How can a small protein grip a surface that mixes polar strand residues with scattered hydrophobic groups and charged loops? It must replace the hydrogen bonds those polar groups make with water while fitting closely around the greasy ones. The target here is a streptavidin-V2-like protein from Saccostrea cucullata, possibly one domain of it, and the binder is an 83-residue minibinder. All structures and binding outcomes here are computed, with no measurement behind them.

Target sequence: MAFVLKKTTFVLDGLNFRSHLSDHDSKMCSSSCRSSHDEQCALAGVWRNQLQSEMKLSCKNGTLSGHYYSAVGNAEKEYDLIGRYVQVNTTEYIVGWSVAYKNEFRNARSVASWTGVYYAAHDNIKTHWILASYVDPDNYQKTFNTNQDQFQKVVDLPCTPDVVG

Starting binder: DADWVETKKARARPLDDDDDDDDYDAFVALFYDDDDDTYLAEVYVFDPDEDGQNPIASATFEVDPEDLDGSFEFGGWYFELLD

A model of the two together, with the target as the first chain:
Amino acid sequence: MAFVLKKTTFVLDGLNFRSHLSDHDSKMCSSSCRSSHDEQCALAGVWRNQLQSEMKLSCKNGTLSGHYYSAVGNAEKEYDLIGRYVQVNTTEYIVGWSVAYKNEFRNARSVASWTGVYYAAHDNIKTHWILASYVDPDNYQKTFNTNQDQFQKVVDLPCTPDVVG
Amino acid sequence: DADWVETKKARARPLDDDDDDDDYDAFVALFYDDDDDTYLAEVYVFDPDEDGQNPIASATFEVDPEDLDGSFEFGGWYFELLD
Repeated sequence: MAFVLKKTTFVLDGLNFRSHLSDHDSKMCSSSCRSSHDEQCALAGVWRNQLQSEMKLSCKNGTLSGHYYSAVGNAEKEYDLIGRYVQVNTTEYIVGWSVAYKNEFRNARSVASWTGVYYAAHDNIKTHWILASYVDPDNYQKTFNTNQDQFQKVVDLPCTPDVVG
Repeated sequence: DADWVETKKARARPLDDDDDDDDYDAFVALFYDDDDDTYLAEVYVFDPDEDGQNPIASATFEVDPEDLDGSFEFGGWYFELLD
């Protein structure tokens, strides 16, 4: 389940895009929930930025991978994401990733790259990005745009008990 | 350095365009700077035919969060906040 449920039913919990309806069990999920086969890092999950774009990250052995979803448009604006990270202490990370804005539906002839820091105290990723867009060589100075994005983790759904699923 | 607090969707239209029905997608992101104890709003206007990362207009200004309600004008644009 990539996104928040509008409501929970029992369980769940986990839910929880809707703030404050977290029905997490008093106990951590069963082994099927909490045992990551690939040892995901704290960067794993779904993140949303201040433009309401989202990304789903997986992390393994210093590599970030996943998908980036633009807030303008629909599912056809899903793009592949690849990058790198390094853990700098027990809870924090330096990260970088890129998205080429080409998929089955669109080719914006551009690539964006983010570099940033995950701060555990704020549970956010603060980034600076550069977008390179193709323009005719005579207009090269218009190739690059840069700004900042901040990402917050979308509230995780609680793990469902084994009974449910 | 300011932290993102929340974002509201909006619609934007140019102030000086008499014959234009076009509304543009827009976002108003609120940030809090705890060093200055102030709030900043960053507004973004997007062309619906572009990717959502490169706005056609943007600006940042200091605000009172209580004033981010209804509609406002800035930078040659009229913004109507959506709920």

Each mutant is built on the incumbent, the best design so far, and compared with it. Mutations are always in the binder.

What happens with arginine in place of Asp49, a loop residue whose backbone hydrogen-bonds to target Arg106?

Result: Predicted affinity is lower, and the starting design stays. Arg49 finds no lasting partner, the binder shifts, and its Gln53 leaves target Trp114 and Trp129. Aspartate may support a loop shape that a bulkier residue disturbs.

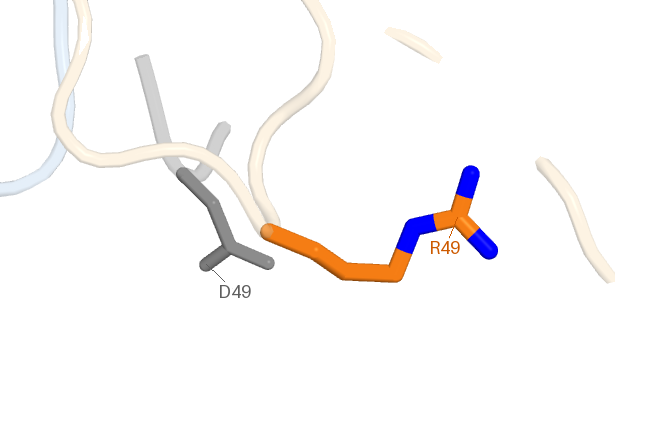
Arginine replaces Asp49, with the old binder overlaid on the new pose, the old side chain gray and the new orange; target residues, blue elsewhere, are too distant to draw. Here and below, any dashes link polar atoms that lie close in one sampled model; the description keeps to bonds found in a majority of the models.

How does a mutant fare with valine in place of Ala2, glutamate in place of Asp3 and phenylalanine in place of Asp49? The backbones of Ala2 and Asp49 bond to target Gln150 and Arg106 respectively, while Asp3 bonds to target His122 and forms a salt bridge with Lys126.

Result: It comes out behind in the prediction. Val2 and Glu3 keep their partners and add hydrogen bonds, but Phe49 loses target Arg106. The loop may again be responsible, though the mutations are not separated.

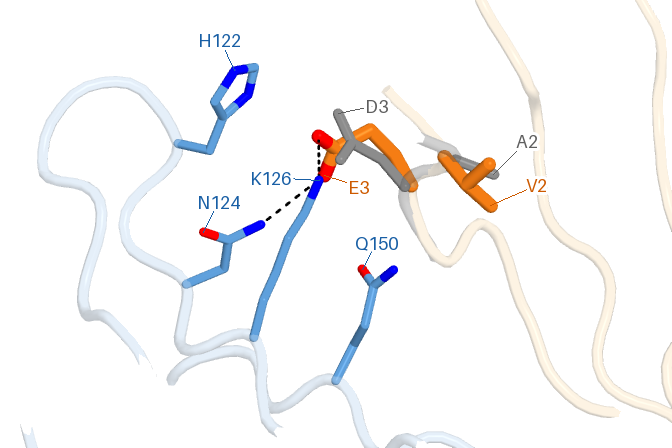
Glutamate replaces Asp3 and valine replaces Ala2, beside target His122, Asn124, Lys126 and Gln150.

What follows from aspartate in place of Phe31, histidine in place of Tyr44 and threonine in place of Asn54? The two strand aromatics cover target Gln50, Leu51 and Gln150 between them, and loop residue Asn54 rests against target Leu131 and Asn145.

Result: Predicted affinity is far lower. Asp31 disengages, His44 only grazes the target, and Thr54 retains just target Asn145. The binder's N-terminal backbone also loses its bonds to target Gln150. Lost aromatic cover is a plausible cause.

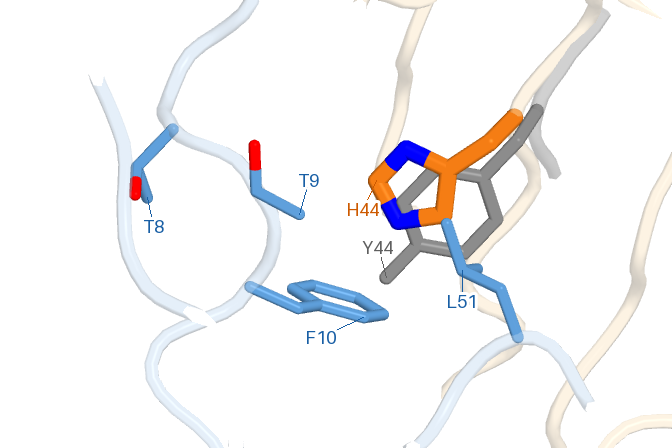
Histidine replaces Tyr44 near target Phe10 and Leu51, with the old binder overlaid on the new pose.

Does phenylalanine in place of Tyr39, a third-strand residue with no stable target contact, change anything?

Result: The prediction is about level, and the incumbent stays. The pose shifts, but Phe39 is equally unengaged, so the hydroxyl probably matters little to the interface.

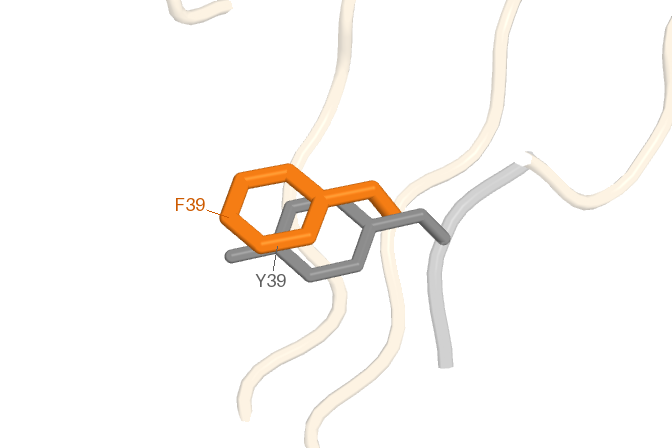
Phenylalanine replaces Tyr39, with no target residue near enough to draw.

What about arginine in place of Glu42, methionine in place of Tyr44 and valine in place of Phe46, all on the third strand? Glu42 brushes target Asn147, Tyr44 bonds to target Gln50 and covers Leu51, and Phe46 lies against target Leu51 and Val72.

Result: This mutant falls behind in the prediction. Arg42 reaches the backbone of target Gln148, but Met44 keeps only target Leu51, and Val46 scarcely reaches target Val72. The broad rings probably cover this patch better.

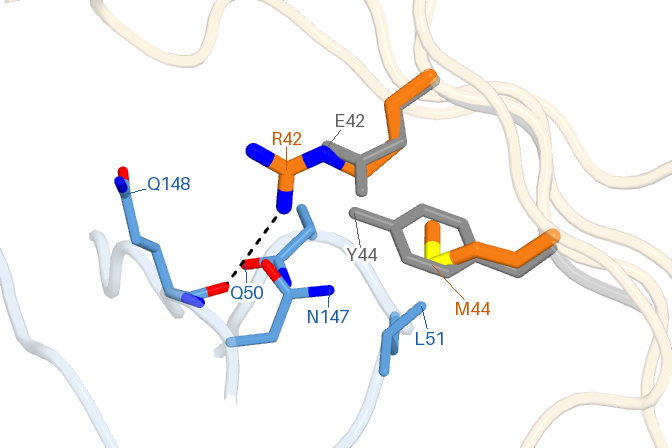
Methionine replaces Tyr44 and arginine replaces Glu42, near target Gln50, Leu51, Asn147 and Gln148.

What comes of methionine in place of Asp3, serine in place of Thr7 and aspartate in place of Gln53? On the first strand, Asp3 engages target His122 and Lys126, and Thr7 meets target Gln50 and Gln52. Loop residue Gln53 touches target Tyr101, Trp114 and Trp129.

Result: Predicted affinity is higher, and all three mutations enter the incumbent. Asp53 hydrogen-bonds to target Ser53, Tyr68 and Ser70, whose hydroxyls suit a carboxylate. Met3 rests on target His122, and Ser7 adds a backbone bond to target Gln52. Binder Pro55 now meets target Trp129 and Asn145. The reseated loop may explain the gain, but no single mutation can claim it.

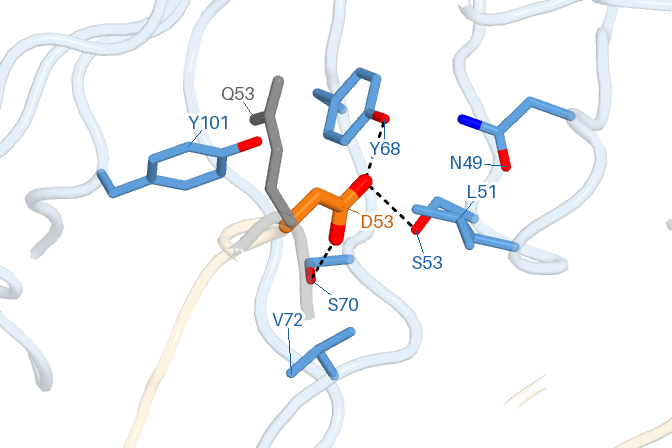
Aspartate replaces Gln53 among target Leu51, Ser53, Tyr68, Ser70 and Tyr101.

What is the effect of glutamine in place of Trp4? This first-strand residue lies across target Arg48, Asn49, Gln50, Gln150 and Gln152, with backbone bonds to the latter pair.

Result: The mutant comes out far behind in the prediction, and cannot be placed reliably on the target. The wide indole ring likely anchors the strand in a way that a flexible amide cannot.

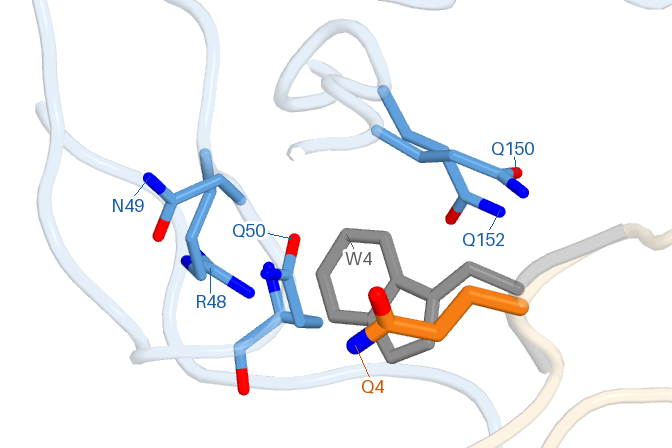
Glutamine replaces Trp4, overlaid on the earlier pose beside target Arg48, Asn49, Gln50, Gln150 and Gln152.

How does the binder respond to asparagine in place of Asp1, tyrosine in place of Leu30 and glycine in place of Pro55? Terminal Asp1 pairs with target Lys126, second-strand Leu30 has no regular partner, and loop residue Pro55 contacts target Trp129 and Asn145.

Result: Predicted affinity is much lower. Asn1 trades the salt bridge for a hydrogen bond, Tyr30 finds target Phe10, and Gly55 loses contact. Binder Asn54 also loses its bond to target Asn145. A looser loop and the missing charge could both contribute.

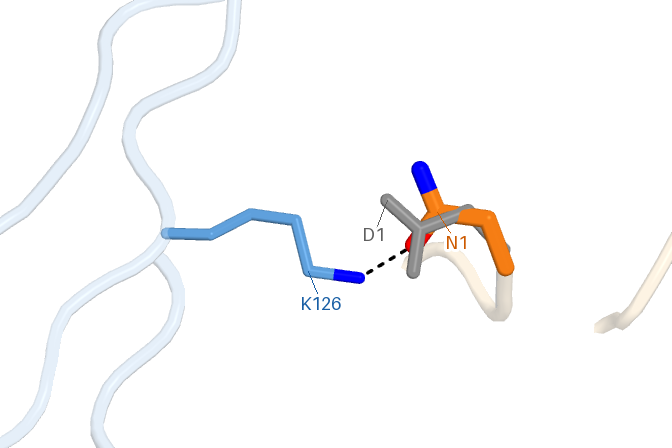
Asparagine replaces Asp1 beside target Lys126, with the old binder overlaid on the new pose.

What do alanine in place of Ser7, asparagine in place of Glu42 and glutamate in place of Asp51 do together? In the incumbent, Ser7 bonds to the backbone of target Gln50, Glu42 bonds to target Asn147, and loop residue Asp51 pairs with target Arg106.

Result: They put the mutant far behind in the prediction. Ala7 and Asn42 lose those bonds, and Glu51 switches to target Arg109. The polar contacts seem to depend on reach as well as charge, though each mutation's share is unknown.

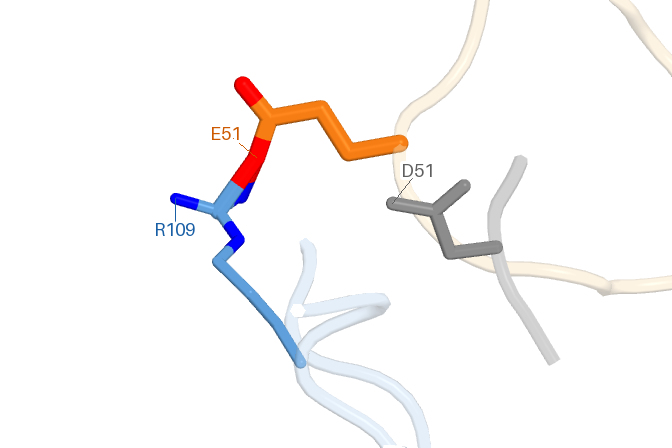
Glutamate replaces Asp51 beside target Arg109, with the old binder overlaid on the new pose.

Where does a mutant land with glycine in place of Ala29, isoleucine in place of Leu30 and serine in place of Asp53? Second-strand Ala29 touches target Gln50, Leu30 is unengaged, and Asp53 bonds to target Ser53, Tyr68 and Ser70.

Result: Its predicted affinity is far lower. Neither Gly29 nor Ile30 holds a contact, and of those hydroxyl partners the new serine keeps only target Ser70. The loop's bonds to target Asn145 also disappear. Losing either the carboxylate or the alanine methyl may be costly.

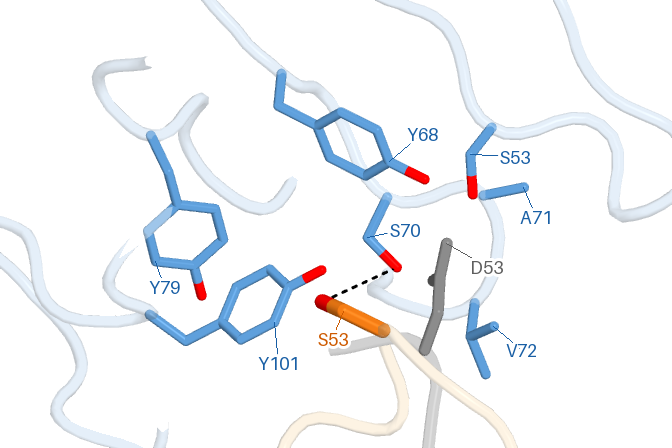
Serine replaces binder Asp53 near target Ser53, Tyr68, Ser70 and Tyr101.

What changes with glutamine in place of Asn54, which rests on target Leu131 and hydrogen-bonds to Asn145?

Result: The prediction puts it far behind. Gln54 still touches target Leu131, but both it and binder Pro55 lose their bonds to target Asn145. The amide is unchanged, so the extra methylene probably spoils the loop's fit.

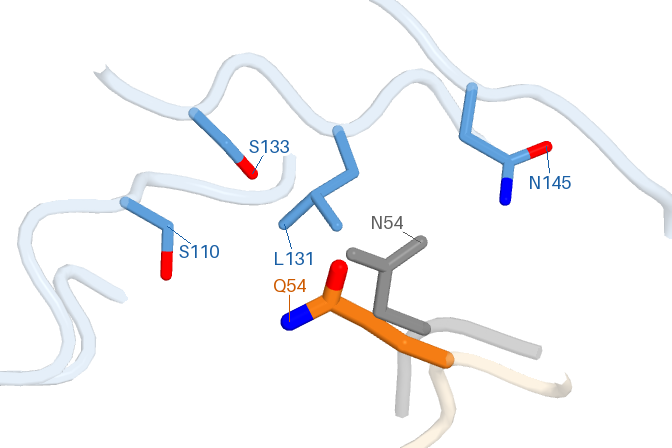
Glutamine replaces Asn54 near target Ser110, Leu131, Ser133 and Asn145.

How do glutamine in place of Glu6, serine in place of Phe27 and aspartate in place of Phe31 fare? First-strand Glu6 has no stable partner. On the second strand, Phe27 covers target Leu51 and Gln52, and Phe31 covers target Gln50 and Gln150.

Result: Predicted affinity is much lower, and no dependable binding arrangement emerges. Stripping two rings from the contact face is the likeliest cause, although there are no new contacts to confirm it.

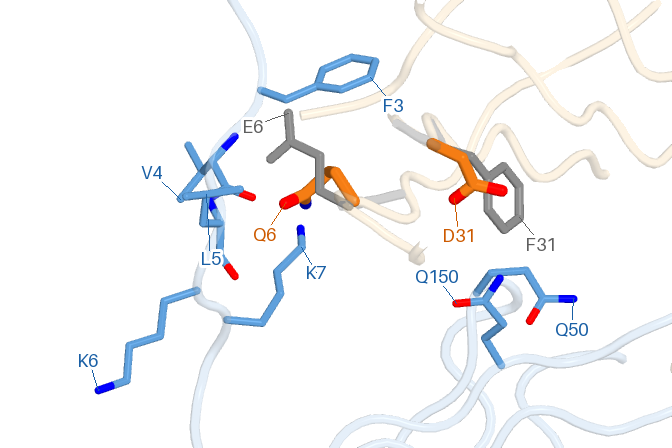
Glutamine replaces Glu6 and aspartate replaces Phe31, overlaid on the earlier pose near target Phe3 through Lys7, Gln50 and Gln150.

What does leucine in place of Phe31 do alone, at that same spot against target Gln50 and Gln150?

Result: The mutant trails far behind in the prediction. Leu31 makes no lasting contact, and extra packing by binder Phe27 does not compensate. Hydrophobicity alone appears insufficient: since both leucine and aspartate disengage, the ring's reach and flat face probably matter.

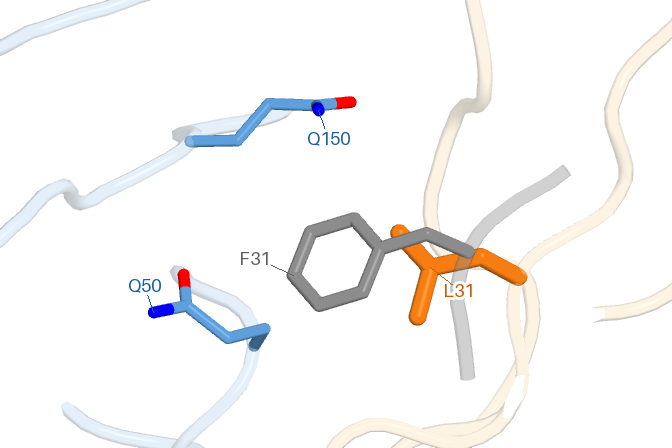
Leucine replaces Phe31 beside target Gln50 and Gln150.

What happens with alanine in place of Ser7, tyrosine in place of Phe46 and leucine in place of Glu50? Ser7 bonds to target Gln50 and Gln52, Phe46 covers target Leu51 and Val72, and loop residue Glu50 grazes that valine.

Result: Predicted affinity drops sharply. Ala7 loses its hydrogen bonds, Tyr46 keeps only target Val72, and Leu50 makes just glancing contacts. Both mutants carrying Ala7 fare poorly, which suggests a role for the serine hydroxyl without isolating it.

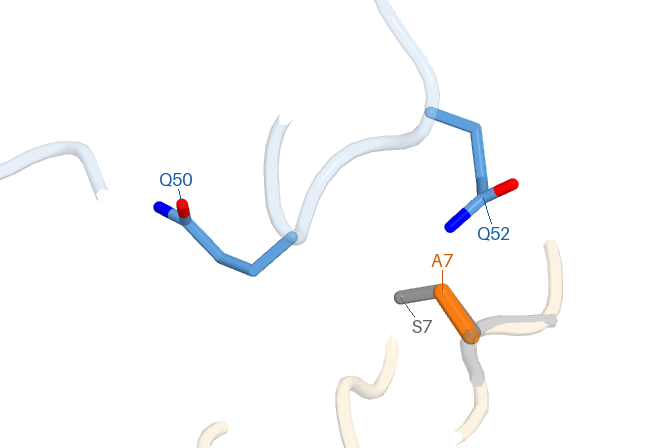
Alanine replaces Ser7 beside target Gln50 and Gln52, with the old binder overlaid on the new pose.

What follows from alanine in place of Gly52, a loop residue lightly touching target Ser70, Val72 and Tyr101?

Result: It comes out ahead in the prediction and becomes the incumbent. Ala52 nestles against target Tyr101 and Leu131. Binder Asp51 gains bonds to target Ser70 and Tyr79, and Asp49 bonds to target Arg106, although Asp53 gives up its bonds to target Ser53 and Ser70. The methyl probably fills a small gap and steadies the loop.

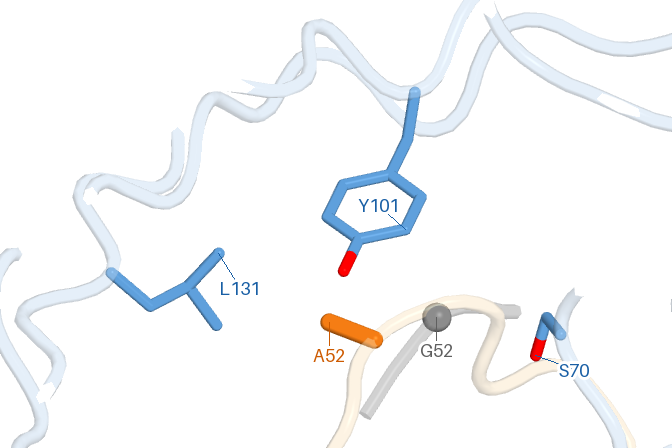
Alanine replaces Gly52 beside target Ser70, Tyr101 and Leu131.

This mutant is the best design overall, far ahead of the start in the prediction, with a confidently modelled interface. It carries methionine in place of Asp3, serine in place of Thr7, alanine in place of Gly52 and aspartate in place of Gln53.

Final binder: DAMWVESKKARARPLDDDDDDDDYDAFVALFYDDDDDTYLAEVYVFDPDEDADNPIASATFEVDPEDLDGSFEFGGWYFELLD

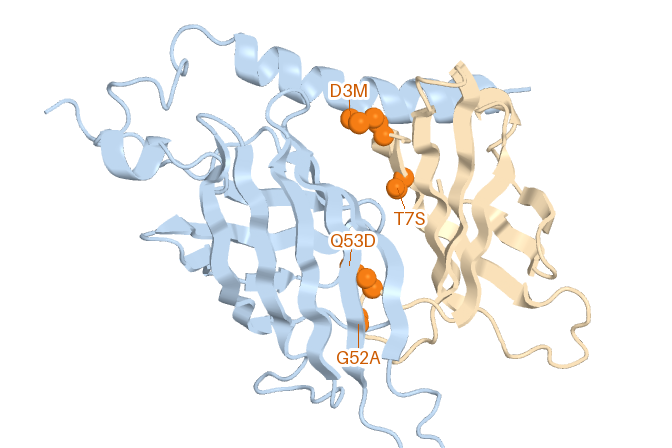
The final complex shows the target in pale blue and the binder in pale orange, with side chains changed from the start as orange spheres.

The predictions favor a binder with an aromatic sheet face and a closely fitted polar loop. On the sheet, the clearest cases are Trp4 and Phe31, lying over target Gln50 and Gln150. Combined mutations also suggest keeping Phe27, Tyr44 and Phe46 around target Leu51, and a hydroxyl at binder position 7. In the loop, the predictions favor Asp49 near target Arg106, a small methyl at position 52 against target Tyr101 and Leu131, and the short amide of Asn54 beside target Asn145. Asp51, Asp53 and Pro55 have support only from combined changes. The changes to avoid are shrinking the interface rings, lengthening the loop's short polar side chains and, less certainly, replacing contact residues with glycine.